Scientist: The target is plasmid stabilization protein ParE: MLRLSRAARADLQQVYLQGLELFGSCQADDYIEGLFAKLDLLADFPRLGAARPELSADAHVIFYKSHAILYRIDDADVFVRRIRHALEDWQSDATGVGSSDERSEP

The starting nanobody, numbered sequentially along its chain, is: EVQLVESGGGLVQPGGSLTLSCAASGFTFSSYSFAWYRQAPGKKRELVAAISRRGSSDYMDSVKGRFTISRDNAKNSVYLQMNSLRAEDTAVYYCARIRGGANSPISWGQGTLVTVSS

Modelled complex:
């Protein structure tokens, strides 16, 4: 099962809004559709992303185009922590120093 | 008995196309994810393409834009369309059944050889 943190849900909204502003609705819709397809794939294949133990013991990262999806694997369940642009300092977010609620709704 | 039977391999020139098929039997096809792996002589088996139960797909970087994985739940089959083939694509290709969430194959086919040579 795949779950999104509150921060990751907000990240998804920002991905769409930034895409809409920069590239228009058609391209933003296509991008977000592809991102959801990547998340669906990740739910079935949790270990497709690379383990990044230097960031934290349970950290995993997979990329969709310009975005890094930061997640952990809890007993074959996937918990997405953040979805950050690859040119941002997403690695400091991946170390778990954020104070945001990491729980999500089912 | 669980069976995965690959077909469609063969000899092809660079730039050519092949379609690999994987016929599945002995289990509820729609309950599983699938992947194509390949193994060149003397190399480790590597993931080429994966498809989820719901049809989402992903590819290794070197085949993106050239290969397409698909599934047909009505025919209990998985396909790999390979276009713009290169010599480096030469390998035995394996269909793999994957339990969702496990990320490891639980069943393999016998493989089908693809040779790309001028």
């Amino acid at each position: 099962m795949l779950r999104l943190s509150r921060a990751a849900r907000a990240d998804l909204q920002q991905v769409y809004l930034q895409g809409l502003e920069l590239f228009g609705s058609c391209q933003a819709d296509d991008y977000i559709e592809g991102l959801f397809a990547k998340l669906d794939l990740l739910a079935d294949f949790p270990r497709l992303g690379a383990a990044r133990p230097e960031l934290s013991a349970d950290a995993h990262v997979i990329f969709y185009k310009s975005h890094a999806i930061l997640y952990r694997i809890d007993d074959a369940d996937v918990f997405v922590r953040r979805i950050r642009h690859a040119l941002e300092d997403w690695q400091s977010d991946a170390t778990g120093v954020g104070s945001s609620d990491e729980r999500s709704e089912p | 008995e669980v069976q995965l039977v690959e077909s469609g391999g063969g000899l092809v020139q660079p730039g050519g196309s092949l379609t690999l098929s994987c016929a599945a039997s002995g289990f509820t096809f729609s309950s599983y994810s699938f992947a194509w792996y390949r193994q060149a002589p003397g190399k480790k088996r590597e993931l080429v393409a994966a498809i989820s139960r719901r049809g989402s797909s992903d590819y290794m970087d070197s085949v993106k834009g050239r290969f397409t994985i698909s599934r047909d739940n009505a025919k209990n089959s998985v396909y790999l369309q390979m276009n713009s083939l290169r010599a480096e694509d030469t390998a035995v290709y394996y269909c793999a059944r994957i339990r969702g969430g496990a990320n490891s194959p639980i069943s393999w086919g016998q493989g089908t050889l693809v040779t790309v040579s001028s």

Colleague: All structures and effects on binding here are computed predictions, not measurements.

Scientist: Binder Asn103, in CDR3, rests against the target's Phe45 and Arg47. Is the binder improved by N103P?

Colleague: It appears so in the prediction, and the mutation is kept. Pro103 only grazes target Arg47, and binder Gly101 loses its backbone hydrogen bond with target Asp44. The contacts don't explain the gain, though proline may usefully stiffen the loop.

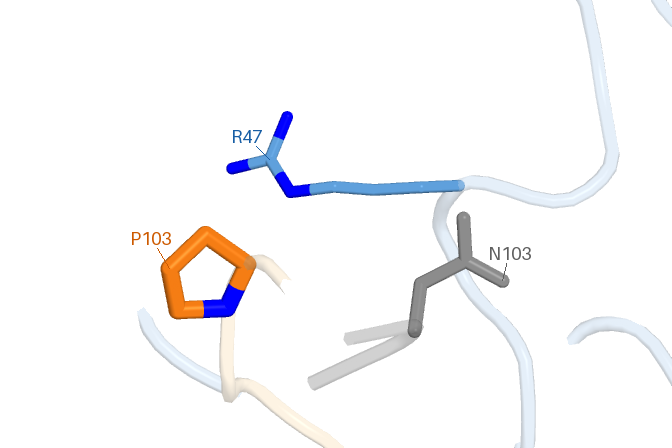
N103P near target Arg47, with the old binder laid onto the new pose, the old side chain gray, the new one orange and target residues blue. Each close-up shows one of several predicted models, with close polar atoms joined by dashes; the text goes by what most predictions agree on, which may be fewer bonds.

Scientist: Binder Ser33 hydrogen-bonds to target Asp44 and touches Phe45. Binder Gly101 brushes target Pro46, Asp75 and Ala76, as Pro103 does Arg47. Would S33K+G101H+P103L hurt the binder's grip?

Colleague: Yes, predicted binding weakens greatly, and no reliable pose emerges. The larger side chains may crowd the interface, but none can be blamed individually.

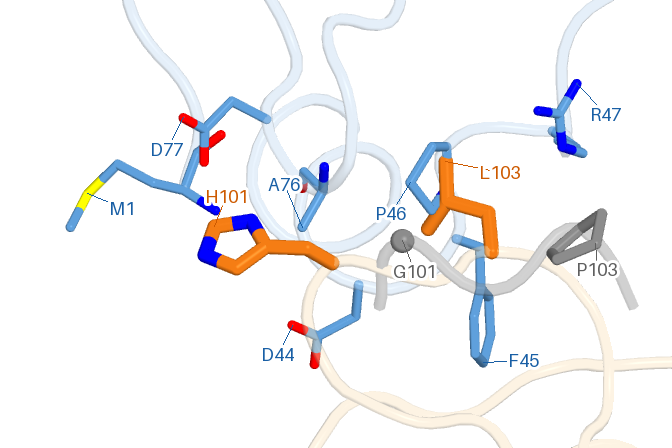
P103L and G101H laid onto the earlier pose, with target Met1, Asp44, Phe45, Pro46, Arg47, Ala76 and Asp77.

Scientist: Binder Ile98, in CDR3, lies against target Phe45. Does I98K cost us anything?

Colleague: Yes, much of the predicted binding is lost, and the binder's placement becomes uncertain. In these surroundings, lysine may give up a hydrophobic contact without finding a partner for its charge.

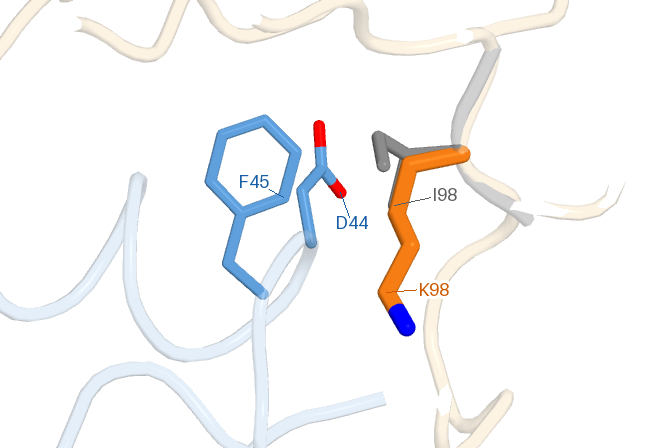
I98K laid onto the earlier pose, with target Asp44 and Phe45.

Scientist: Binder Ser56, in CDR2, hydrogen-bonds to target Asp40 and touches Leu41, while binder Ser33 and Gly101 sit as before. Up, down, or flat: binding after S33Y+S56V+G101V?

Colleague: Far down, by the prediction, with no dependable pose. Replacing small hydrogen-bonding serines with bulkier groups could disrupt the fit against the target's aspartates, though the binder's Val101 may also contribute.

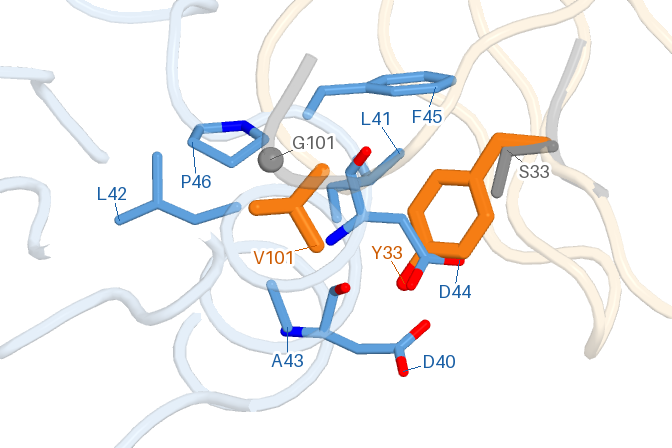
G101V and S33Y laid onto the earlier pose, with target Asp40 through Pro46.

Scientist: What is the expected affinity change for S33D alone, at that CDR1 serine bonded to target Asp44?

Colleague: A large decrease, again without a trustworthy pose. Aspartate replaces a hydrogen-bond donor with a negative charge, which target Asp44 probably repels.

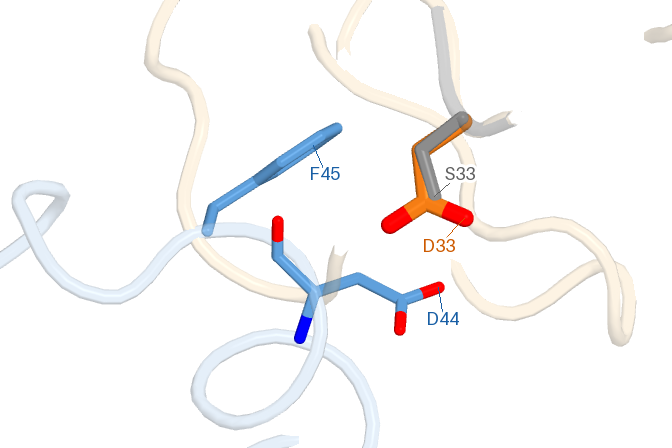
S33D laid onto the earlier pose, with target Asp44 and Phe45.

Scientist: Back to binder Ile98 and its contact with target Phe45. Is the binder improved by I98F?

Colleague: It appears so: predicted binding rises, making N103P+I98F the best design so far. Phe98 still meets target Phe45, and the aromatic rings may fit together better. Binder Gly101 regains its backbone bond with target Asp44, while binder Ser33 loses its hydrogen bond to that residue.

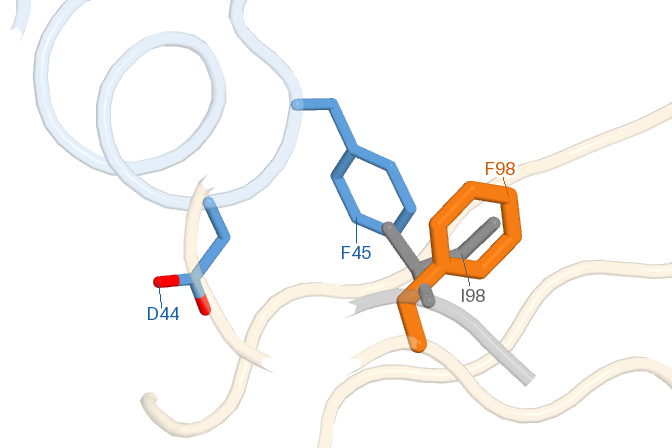
I98F with target Asp44 and Phe45.

Scientist: Binder Ser52, in CDR2, hydrogen-bonds to target Asp40 and touches Leu41 and Asp44. In CDR3, Phe98 meets target Phe45, and Ala102 skims target Asp44 and Pro46. Would S52G+F98K+A102Y hurt the grip?

Colleague: Yes, it is predicted to weaken binding, and the pose shifts. Gly52 only grazes target Leu41, and Tyr102 target Ala76. Lys98 bonds to the target's Asp44 backbone and lies against Phe45.

Elsewhere in the binder, Ser33 regains its bond to target Asp44, Ala35 reaches target Phe45, and Ala50 reaches target Leu48. However, binder Arg53 loses its backbone bond and packing with target Asp44, and binder Ser56 its bond to target Asp40. No single cause stands out.

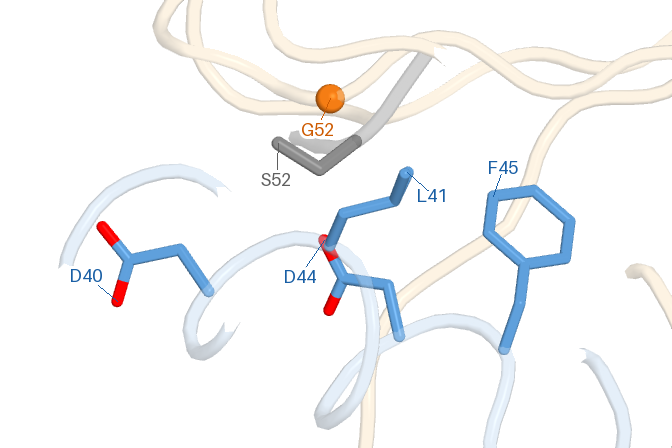
S52G with target Asp40, Leu41, Asp44 and Phe45.

Scientist: Take the same binder Ser52 and Phe98, along with CDR3's Ile106, which has no lasting target contact. Does S52G+F98K+I106L cost us anything?

Colleague: No, it gains predicted binding and becomes the best design so far. Gly52 brushes target Leu41, and Leu106 makes no consistent contact. Lys98 bonds to the target's Asp44 backbone and lies along Asp44 and Phe45. Binder Ser33 and Ala35 gain, and Arg53 and Ser56 lose, the same contacts as in the previous mutant. Binder Arg54 also bonds to the backbone of target Phe36.

Lysine at 98 fares badly alone, so it seems to depend on its surroundings, perhaps on room left by Gly52. The advantage over the previous mutant could come from keeping binder Ala102, adding Leu106, or both.

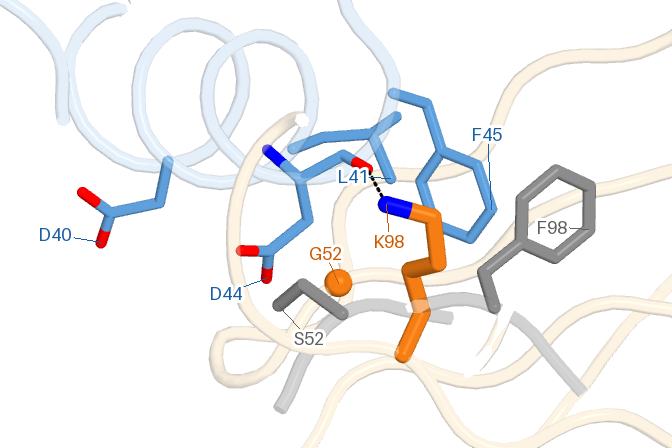
S52G and F98K with target Asp40, Leu41, Asp44 and Phe45.

Scientist: Binder Ala35, in CDR1, now touches target Phe45. Up, down, or flat after A35F?

Colleague: Predicted binding goes sharply down, leaving no credible pose. A methyl group already reaches the target's ring, so there is probably no space for another ring.

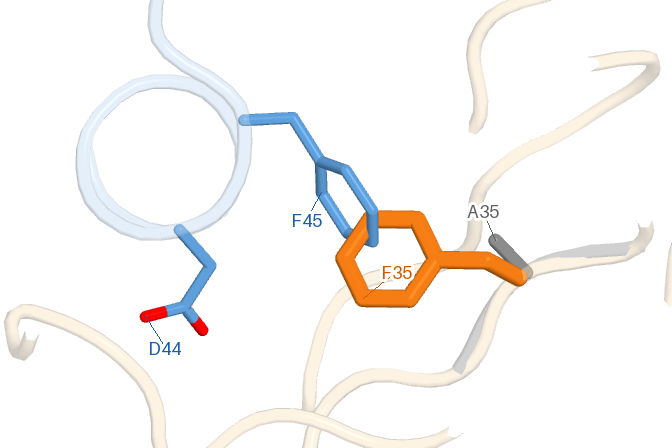
A35F laid onto the earlier pose, with target Asp44 and Phe45.

Scientist: In CDR3, Lys98 holds target Asp44 and Phe45, Arg99 grazes that aspartate, and Gly101 now shares a backbone hydrogen bond with target Ala43. What is the expected affinity change for K98Y+R99E+G101V?

Colleague: A large decrease. Tyr98 still touches target Phe45 but lacks lysine's hydrogen bond, and Glu99 has no stable contact. Val101 trades the backbone bond for packing against target Pro46, Ile73, Asp75 and Ala76. CDR2 contacts rearrange, and binder Ala35 leaves target Phe45. The lost CDR3 bonds, or a new negative charge near target Asp44, could be responsible.

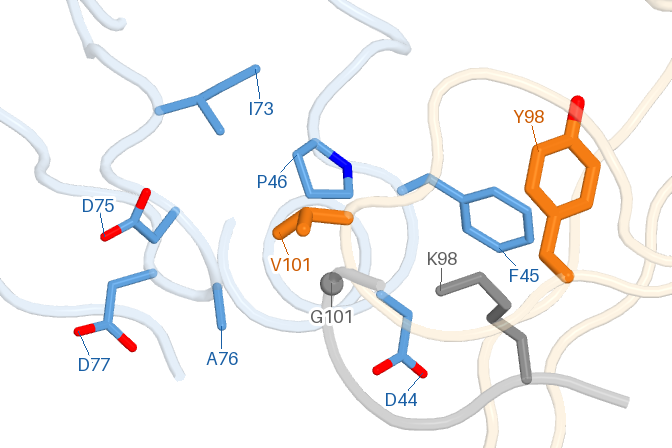
G101V and K98Y with target Asp44, Phe45, Pro46, Ile73, Asp75, Ala76 and Asp77.

Scientist: The backbone of binder Gly100 hydrogen-bonds to target Asp44. Is the binder improved by G100K?

Colleague: It appears not; modelled binding worsens. Lys100 finds no steady partner, binder Lys98 and Gly101 lose their bonds to the target backbone, and binder Ser56 leaves target Leu41. Glycine may permit a loop shape that supports those bonds.

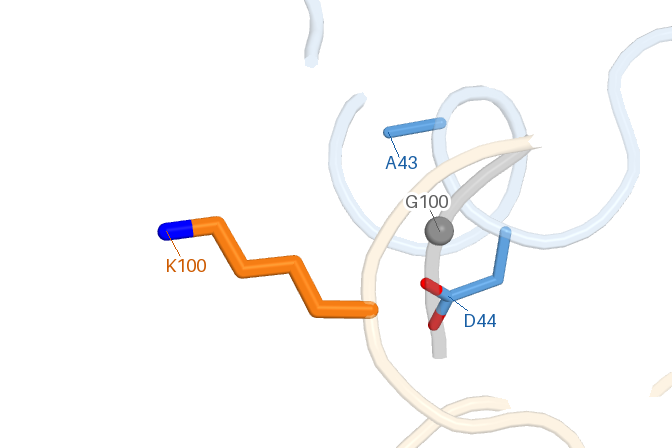
G100K with target Ala43 and Asp44.

Scientist: Binder Ser57, in CDR2, bonds through its backbone to target Lys38. Would S57I hurt the grip?

Colleague: Yes, the predicted weakening is severe, and the pose is unreliable. A backbone bond could survive a side-chain change, so the contact alone doesn't explain this. Branched isoleucine may alter the local conformation.

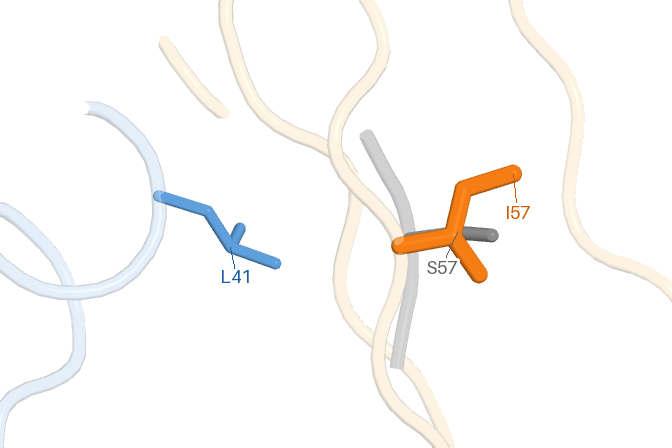
S57I laid onto the earlier pose, with target Leu41.

Scientist: Binder Gly101 has that backbone bond with target Ala43. Does G101F alone cost us anything?

Colleague: Yes, a great deal of predicted binding. Yet Phe101 keeps the bond and adds packing against target Pro46, Asp75 and Ala76, so the contacts don't account for the loss. The loop may be strained without glycine.

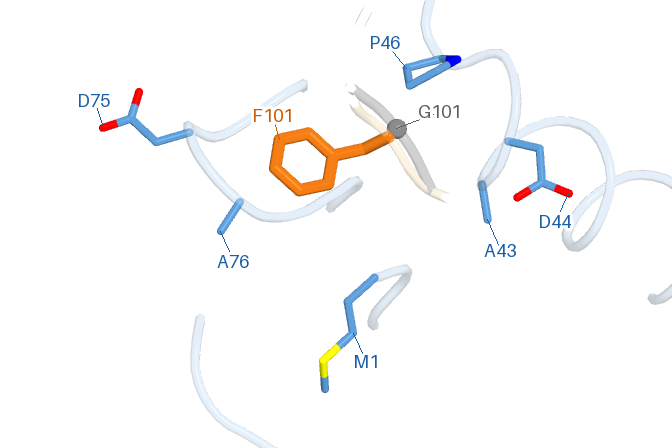
G101F with target Met1, Ala43, Asp44, Pro46, Asp75 and Ala76.

Scientist: Binder Ala50, in CDR2, sits against target Phe45. Up, down, or flat after A50M?

Colleague: Steeply down in the prediction. Met50 touches target Phe45 and Leu48, and binder Arg54 gains packing against target Asp40. But the binder's Arg54 and Ser57 lose their bonds to target Phe36 and Lys38 respectively, and binder Lys98 no longer rests on target Asp44. The longer side chain probably nudges its neighbours out of place.

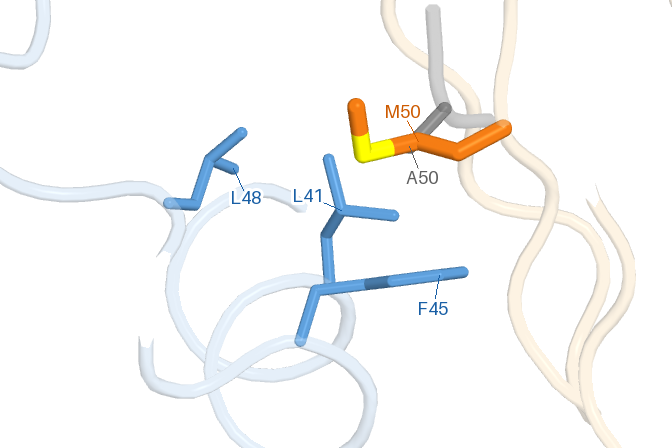
A50M with target Leu41, Phe45 and Leu48.

Scientist: In CDR2, Gly52 skims target Leu41, Ser56 touches target Ala37 and Leu41, and Ser57 bonds to target Lys38. What affinity change is expected for G52Y+S56G+S57G?

Colleague: A large decrease, with no convincing placement. Tyrosine may collide with the target helix, and the new glycines may loosen the loop, but their effects can't be separated.

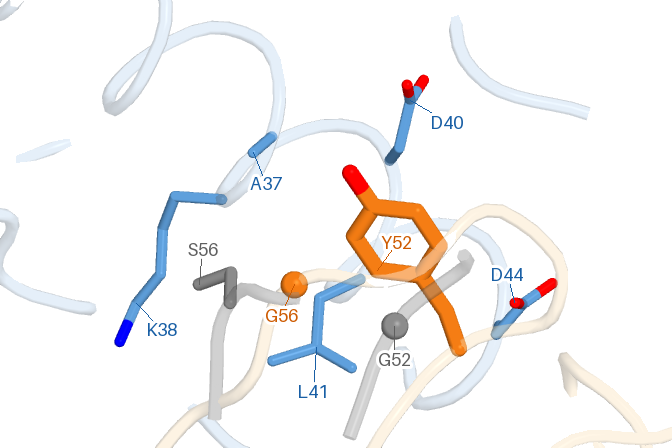
G52Y and S56G with target Ala37, Lys38, Asp40, Leu41 and Asp44.

Scientist: Consider binder Gly100 again, with its backbone bond to target Asp44. Is the binder improved by G100A?

Colleague: It appears not; predicted binding is far worse. Ala100 keeps that bond and touches target Ala43, but binder Gly101 loses its bond with Ala43, and binder Lys98 its packing against target Asp44. Both alanine and lysine disrupt the Gly101 bond, which suggests that backbone freedom matters more here than side-chain size.

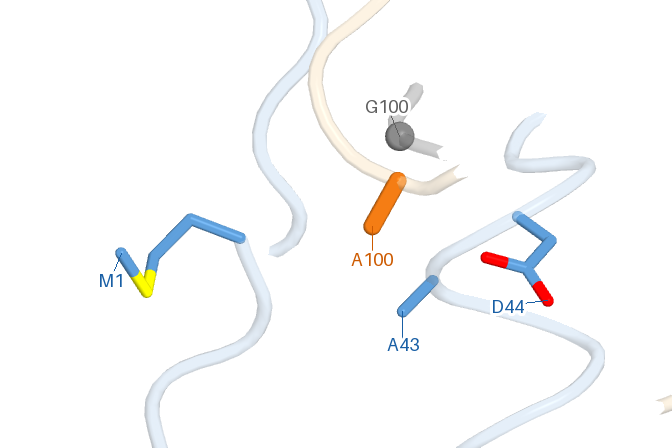
G100A with target Met1, Ala43 and Asp44.

Scientist: Which design is best overall?

Colleague: The one carrying S52G+I98K+N103P+I106L relative to the start. It is predicted to bind far better than the starting nanobody, with a confidently modelled interface: EVQLVESGGGLVQPGGSLTLSCAASGFTFSSYSFAWYRQAPGKKRELVAAIGRRGSSDYMDSVKGRFTISRDNAKNSVYLQMNSLRAEDTAVYYCARKRGGAPSPLSWGQGTLVTVSS

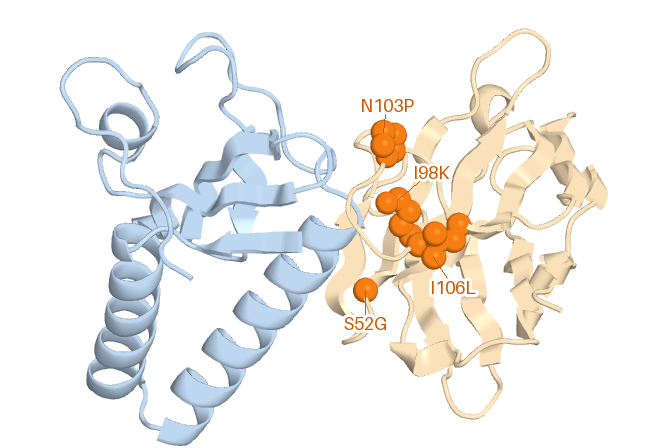
The whole final complex, with the target pale blue, the binder pale orange and side chains that differ from the start as orange spheres.

Scientist: What does this target want from a binder?

Colleague: The predictions favor a close fit around target Asp44 and Phe45. The ring is met by the binder's small Ser33, Ala35 and Ala50, together with framework Leu47 and the long chain of Lys98. Target Asp44 takes a salt bridge from binder Arg53 and hydrogen bonds from Ser33, Lys98 and the Gly100 backbone. Lysine at 98 is favored only in combination with Gly52 and Leu106; without them, phenylalanine does better.

Along the target helix, they favor complementary charges: binder Arg54 opposite target Asp40, and binder Asp58 opposite target Lys38, with small residues at binder positions 52, 56 and 57. In CDR3, they favor proline at 103 and glycines at 100 and 101, whose backbones bond to the target.

They argue against a negative charge at binder position 33, bulk at 35, 50 or 57, and replacing either of those CDR3 glycines, even when the new side chain touches more of the target.